Designing a minibinder for a HicB family antitoxin

The target was a type II toxin-antitoxin system HicB family antitoxin from Chloroflexota.

Target sequence: MDKSINYYMSLPYTIEMQRDPEAGWFVRVKELRGCLSQGDTPEEAIEMIQEAMELWLEASLEDNLPIPEPRSDEDYSGKFVVRVPRSLHRELVEEAERQGVSLNQYINVALARSVGRLTPRLQRTHMASAPMAVHDERVPYPASPLGTEQRDEPPADRPDADQRGQREEP

Starting binder sequence: MLSEEEIEKIRRKIRKEFQKELLEYYRENDKPPDDPKEIKKLEKKVRAIMEAVDSVSGLSEAFDEIKKLFA

This is the structural model for those sequences.
Amino acid sequence: MDKSINYYMSLPYTIEMQRDPEAGWFVRVKELRGCLSQGDTPEEAIEMIQEAMELWLEASLEDNLPIPEPRSDEDYSGKFVVRVPRSLHRELVEEAERQGVSLNQYINVALARSVGRLTPRLQRTHMASAPMAVHDERVPYPASPLGTEQRDEPPADRPDADQRGQREEP
Amino acid sequence: MLSEEEIEKIRRKIRKEFQKELLEYYRENDKPPDDPKEIKKLEKKVRAIMEAVDSVSGLSEAFDEIKKLFA
Repeated sequence: MDKSINYYMSLPYTIEMQRDPEAGWFVRVKELRGCLSQGDTPEEAIEMIQEAMELWLEASLEDNLPIPEPRSDEDYSGKFVVRVPRSLHRELVEEAERQGVSLNQYINVALARSVGRLTPRLQRTHMASAPMAVHDERVPYPASPLGTEQRDEPPADRPDADQRGQREEP
Repeated sequence: MLSEEEIEKIRRKIRKEFQKELLEYYRENDKPPDDPKEIKKLEKKVRAIMEAVDSVSGLSEAFDEIKKLFA
């Protein structure tokens, strides 16, 4: 019936952390707007955000404000279906093969990058090392990033080509 | 003279008031204070307010100082 602080503290809220070169570690609770803090180390930031959460929840409960609850991973099966154009499907398959990974692995990495995080506690450490460098938002690649236009030769024909399909085609 | 426990309770109330003001700020202004440097400045000011209070009678003044952070 009435939900307590302990109830909310047990829910799987998402804690986001961002390192700032001058401010240390900025931290906030994704689902609780205004629930934020900072620390000089990641461990301190975690301690501070937990106290900030308790205080945020206390204030909200005292004022009878609505408290958003996080969506659980258990609400999602991890399986879904999308329909893509046939040409995009082919390009994804070909790029996955070029990189030596399965199509599923390739798509998972691409989707994880699109939503920002890849691992538990994904620090986004690779976001600064992405090919496009971090500029606050995605920056268009200078050239076709996966199109591999650096292969100036036309793709080979499949029918009579002896090479692996790097033919101009038809 | 207040014990460390009593001082910590007072300081926790001040931190709670800060969280309430942040919550209200978000509701009224749609733009969160998401600049890490601004957040660090706010946290430093809150800490200074907490460290200046050593009695229950100073709590009301501390709350006024917290509200001033958000104008």

All structures and binding outcomes here were predicted by computation, not measured.

1. The first mutant carried K40A, in binder helix 2, where Lys40 had hydrogen-bonded to the backbone of target Glu22 and rested against Ala23. Predicted affinity was essentially unchanged, and the starting design remained the current lead. Alanine kept only the Ala23 contact, suggesting that the hydrogen bond contributed little.

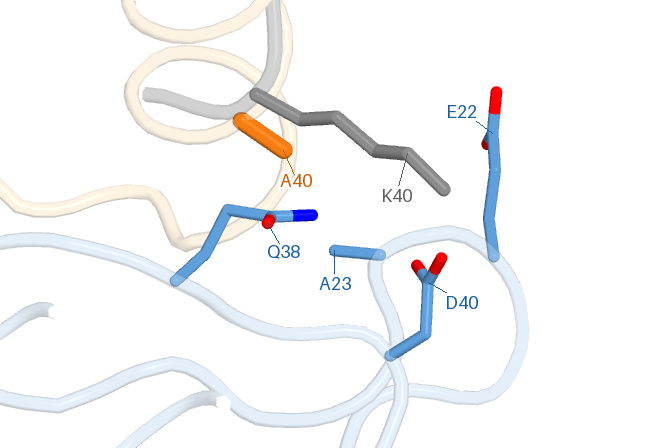
K40A beside target Glu22, Ala23, Gln38 and Asp40, with the old side chain gray, the new one orange and target residues blue. The close-ups each come from a single predicted structure, whose polar contacts are dashed; only those that persist from model to model count as bonds in the text.

2. K16E and P36L were made together. Lys16, in helix 1, had lain against target Leu55 and formed salt bridges with Glu58 and Glu62; Pro36, in helix 2, had touched target Asp20 and Phe26. Computed binding went down, and both substitutions were dropped. No reliable binding arrangement emerged. A glutamate facing acidic residues would plausibly be repelled, but losing the rigid proline may also have mattered.

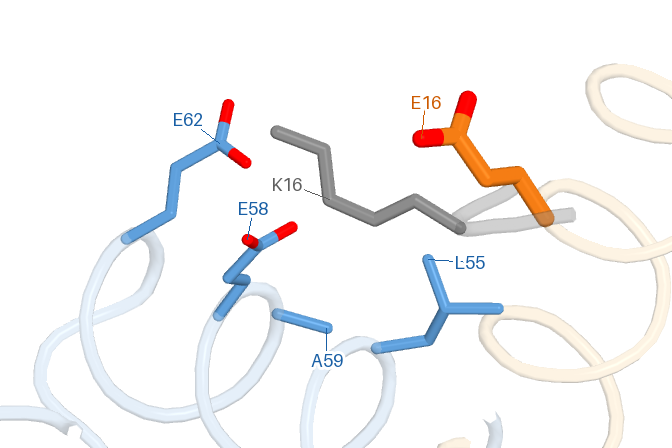
K16E with target Leu55, Glu58, Ala59 and Glu62.

3. K20F replaced a helix 1 lysine that had contacted target Ala59. The mutant underperformed badly in silico and was discarded. It could not be placed on the target with confidence. Target Glu62 and Asp63 lay nearby, so a bulky, uncharged ring probably suited this acidic patch poorly.

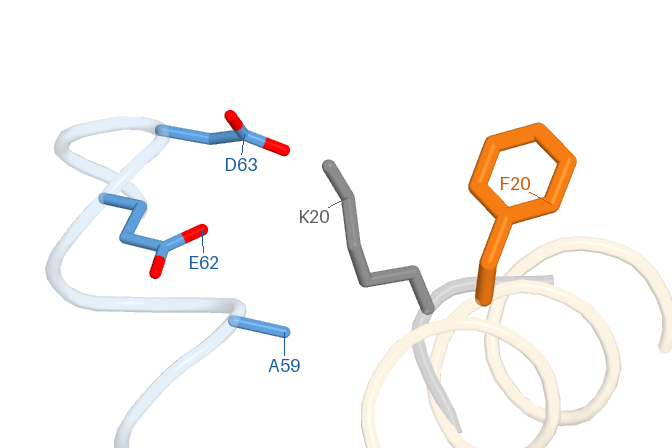
K20F overlaid on the earlier design's pose, with target Ala59, Glu62 and Asp63.

4. K20R changed the same lysine beside target Ala59. Predicted affinity increased, and this mutant became the current lead. Arg20 retained the Ala59 contact and added salt bridges to target Glu62 and Asp63. Its longer reach and broad guanidinium group likely let it engage carboxylates that lysine had missed.

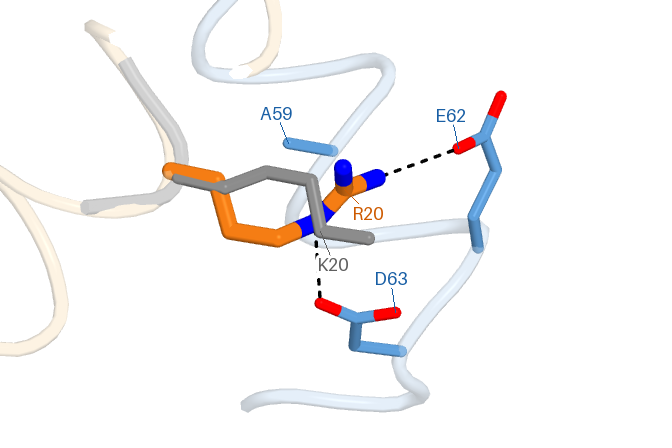
K20R with target Ala59, Glu62 and Asp63.

5. I39M altered a helix 2 isoleucine that had nestled against target Phe26 and Leu36. The result was a predicted loss, so Ile39 stayed. Methionine reached the same partners, but binder Tyr26 lost touch with target Leu36, and binder Glu43 lost contacts with Ser37 and Gln38. The stiffer, branched isoleucine may have supported the surrounding packing better.

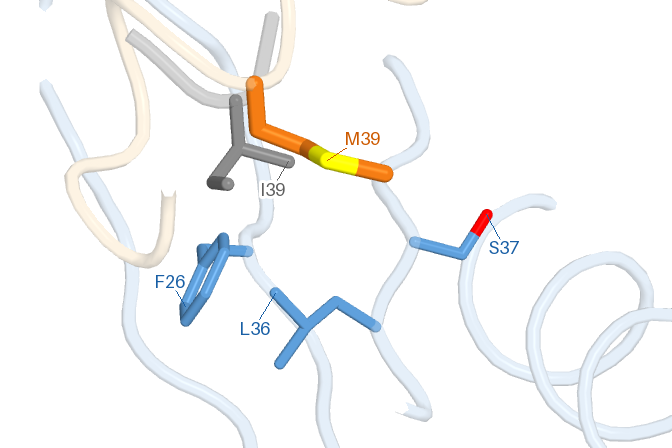
I39M with target Phe26, Leu36 and Ser37.

6. K40F returned to Lys40, which in the current lead touched target Ala23 and Gln38 and hydrogen-bonded to the Glu22 backbone. Predicted affinity was lower, and the substitution was rejected. The ring spread across target Asp20, Ala23, Trp25, Phe26 and Gln38, but the Glu22 bond vanished, as did hydrogen bonds from binder Glu43 to Ser37 and Gln38. Since alanine had been tolerated, disruptive bulk seemed a likelier cause than the missing lysine.

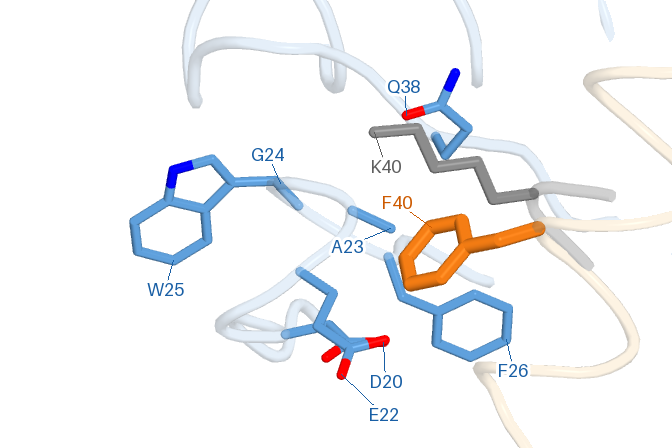
K40F with target Asp20, Glu22, Ala23, Gly24, Trp25, Phe26 and Gln38.

7. L22Y and Y26R were combined in helix 1. Both original residues had contacted target Gly34 and Leu36, and Tyr26 had also touched Arg33. Computed binding fell sharply, and neither substitution was kept. The prediction gave no trustworthy complex. Tyrosine at 22 may have crowded the target backbone, or arginine at 26 may have been repelled by target Arg33; the pair could not distinguish these possibilities.

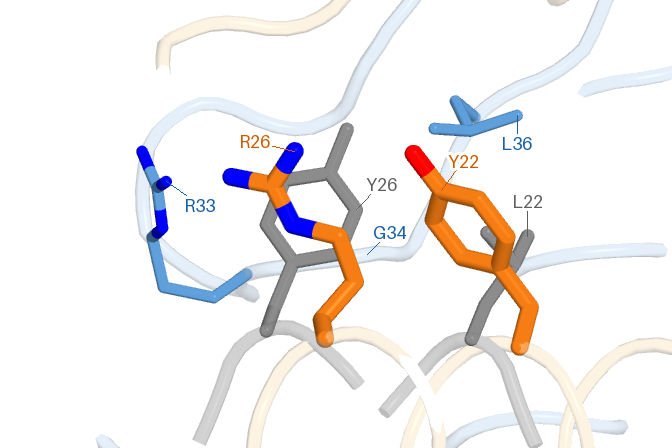
Y26R and L22Y with target Arg33, Gly34 and Leu36.

8. This mutant paired L23G with K45R. Leu23, in helix 1, had leaned on target Trp56 and Leu65, while Lys45, in helix 2, had no consistent partner on the target. It outperformed the current lead in silico and replaced it, carrying both substitutions forward. Gly23 only grazed target Arg33, Gly34 and Trp56, Arg45 still made no lasting contact, and binder Glu43 lost a hydrogen bond to Gln38. These contacts did not explain the gain, and neither substitution could be credited alone.

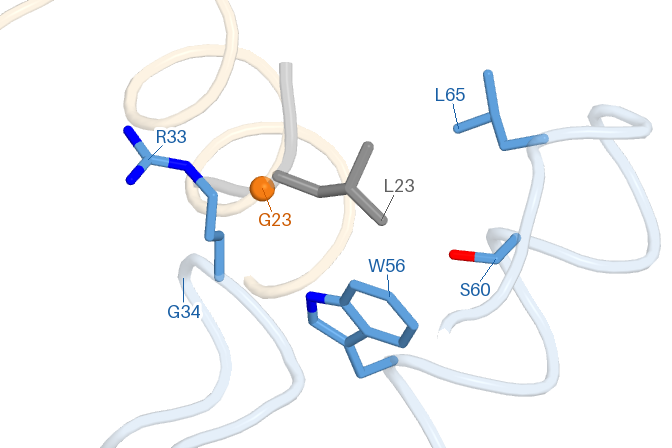
L23G with target Arg33, Gly34, Trp56, Ser60 and Leu65.

9. R20Q and Y26L came next. Arg20 had touched target Ala59 and paired with Glu62 and Asp63. Tyr26 had lain across target Arg33, Gly34 and Leu36, with a backbone hydrogen bond to Arg33. A large predicted loss followed, and the pair was abandoned. No dependable placement was found. Glutamine could not form salt bridges and leucine lacked the flat ring, so either or both may have been responsible.

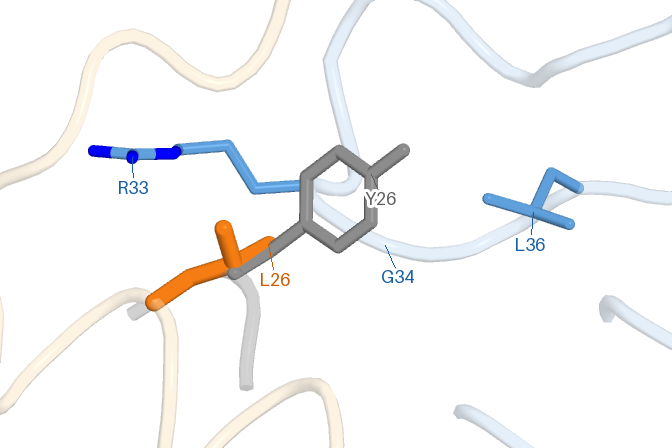
Y26L with target Arg33, Gly34 and Leu36.

10. K37R changed a helix 2 lysine that had formed a salt bridge with target Asp20 and touched Glu22 and Ala23. Computed binding held about level, so Lys37 was retained. Arginine paired with Glu22 instead, apparently trading one acidic partner for another of similar value.

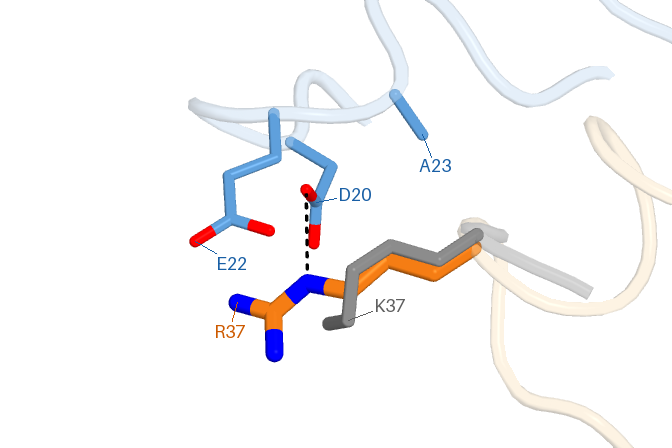
K37R with target Asp20, Glu22 and Ala23.

11. R12Q replaced a helix 1 arginine that had contacted target Leu55 and formed salt bridges with Glu54 and Glu58. Predicted affinity decreased, and Arg12 stayed. Glutamine managed only a hydrogen bond to target Glu51; elsewhere, binder Asp34 lost its salt bridge to target Arg28. A neutral amide was probably a poor replacement for positive charge along this acidic helix.

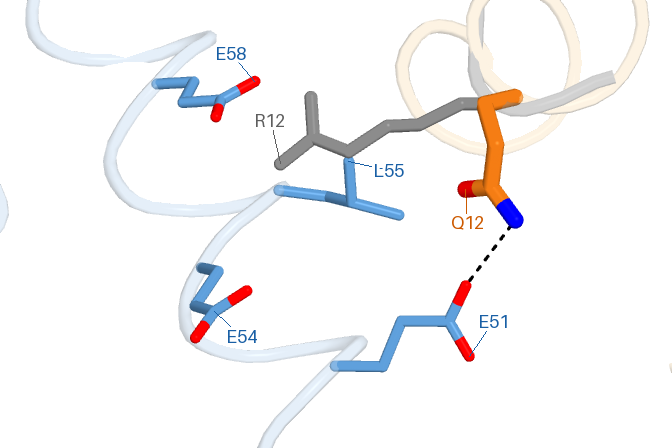
R12Q with target Glu51, Glu54, Leu55 and Glu58.

12. Y26F removed the hydroxyl from the tyrosine lying over target Arg33, Gly34 and Leu36. This mutant underperformed in silico and was set aside. Phenylalanine preserved the Gly34 and Arg33 contacts, including the backbone hydrogen bond, but no longer reached Leu36, and binder Lys37 lost its salt bridge to Asp20. The hydroxyl may have extended or positioned the ring's contact surface.

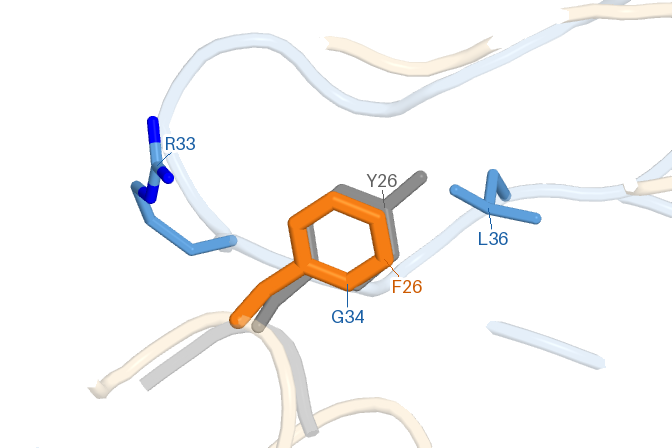
Y26F with target Arg33, Gly34 and Leu36.

13. L22S altered the leucine resting on target Gly34 and Leu36. Predicted affinity was higher, making this mutant the current lead. Serine gave up Leu36 but hydrogen-bonded to the Gly34 backbone. Binder Gln19 and Arg27 gained contact with target Trp56, and Arg27 bonded to Ser60, although binder Glu43 lost its bond to Ser37. A small polar side chain probably suited the exposed backbone and let helix 1 settle closer.

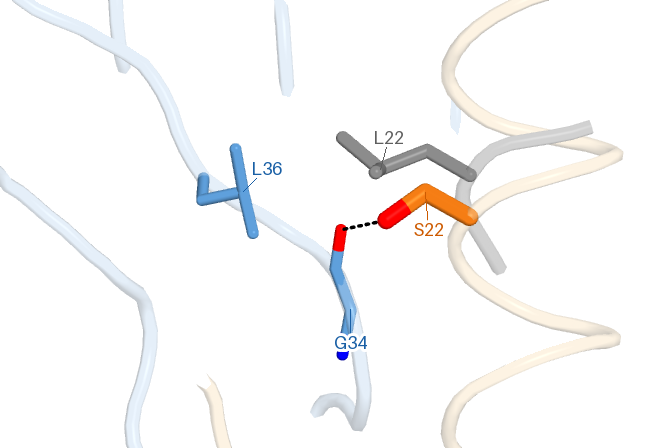
L22S with target Gly34 and Leu36.

14. K37R was paired with E43L in helix 2. Lys37 had touched target Asp20 and formed a salt bridge with Glu22, while Glu43 had merely brushed Gln38. Predicted affinity barely moved, and neither substitution was adopted. Leu43 settled against target Ser37 and Gln38, but Arg37 made only faint contacts, and binder Lys40 swapped a salt bridge to target Asp40 for a hydrogen bond to the Glu22 backbone. Gains and losses may have cancelled.

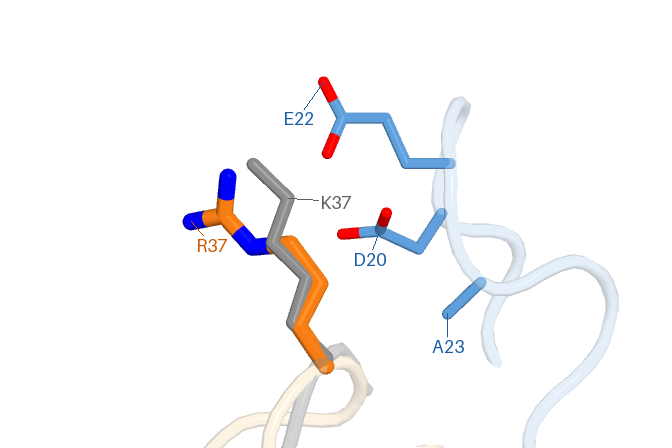
K37R with target Asp20, Glu22 and Ala23.

15. D64A changed a helix 3 aspartate with no persistent target contact. Computed binding stayed about the same, and the current lead stood. Alanine likewise had no partner, consistent with a position outside the interface.

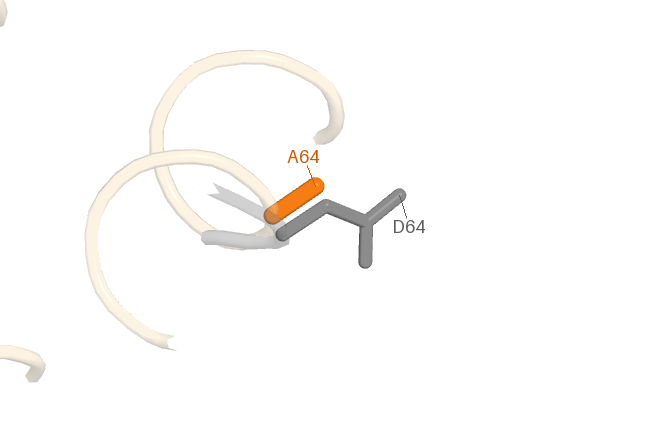
D64A, with no target residue close enough to be drawn.

The best design was mutant 13, carrying K20R, L22S, L23G and K45R. Its predicted affinity was far higher than the starting design's, and its interface was modelled with confidence.

Final binder sequence: MLSEEEIEKIRRKIRKEFQRESGEYYRENDKPPDDPKEIKKLEKRVRAIMEAVDSVSGLSEAFDEIKKLFA

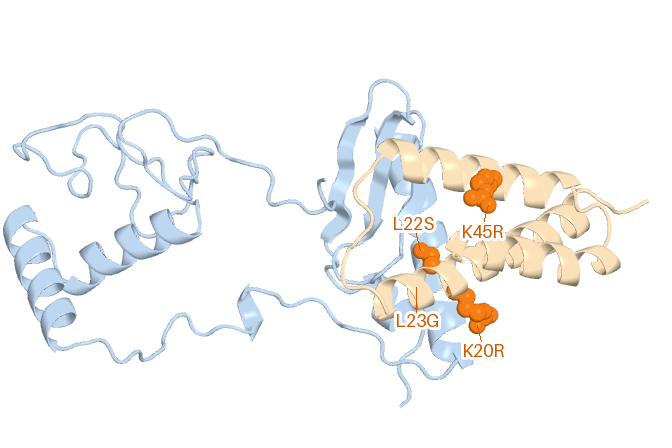
The final complex, with the target pale blue, the binder pale orange and side chains that differ from the start as orange spheres.

Overall, the predictions favored long, positive side chains on binder helix 1, where Arg12, Arg15, Lys16 and Arg20 met the target's acidic Glu51, Glu58, Glu62 and Asp63. Arginine did best of the residues tried at 20. Near the target's Arg33 to Leu36 stretch, they favored a small hydrogen-bonding serine at binder position 22 and tyrosine at 26, with Gln19 and Arg27 reaching target Trp56. Glycine at 23 was compatible with this fit, though never tested alone.

On helix 2, the favored design kept Pro36 and the branched, hydrophobic Ile39 against target Phe26. Binder positions 37, 43 and 64 tolerated the substitutions tried, and 40 accepted alanine. The predictions argued against removing positive charge opposite the acidic helix, placing phenylalanine at 20 or 40, and even the conservative swaps Y26F and I39M.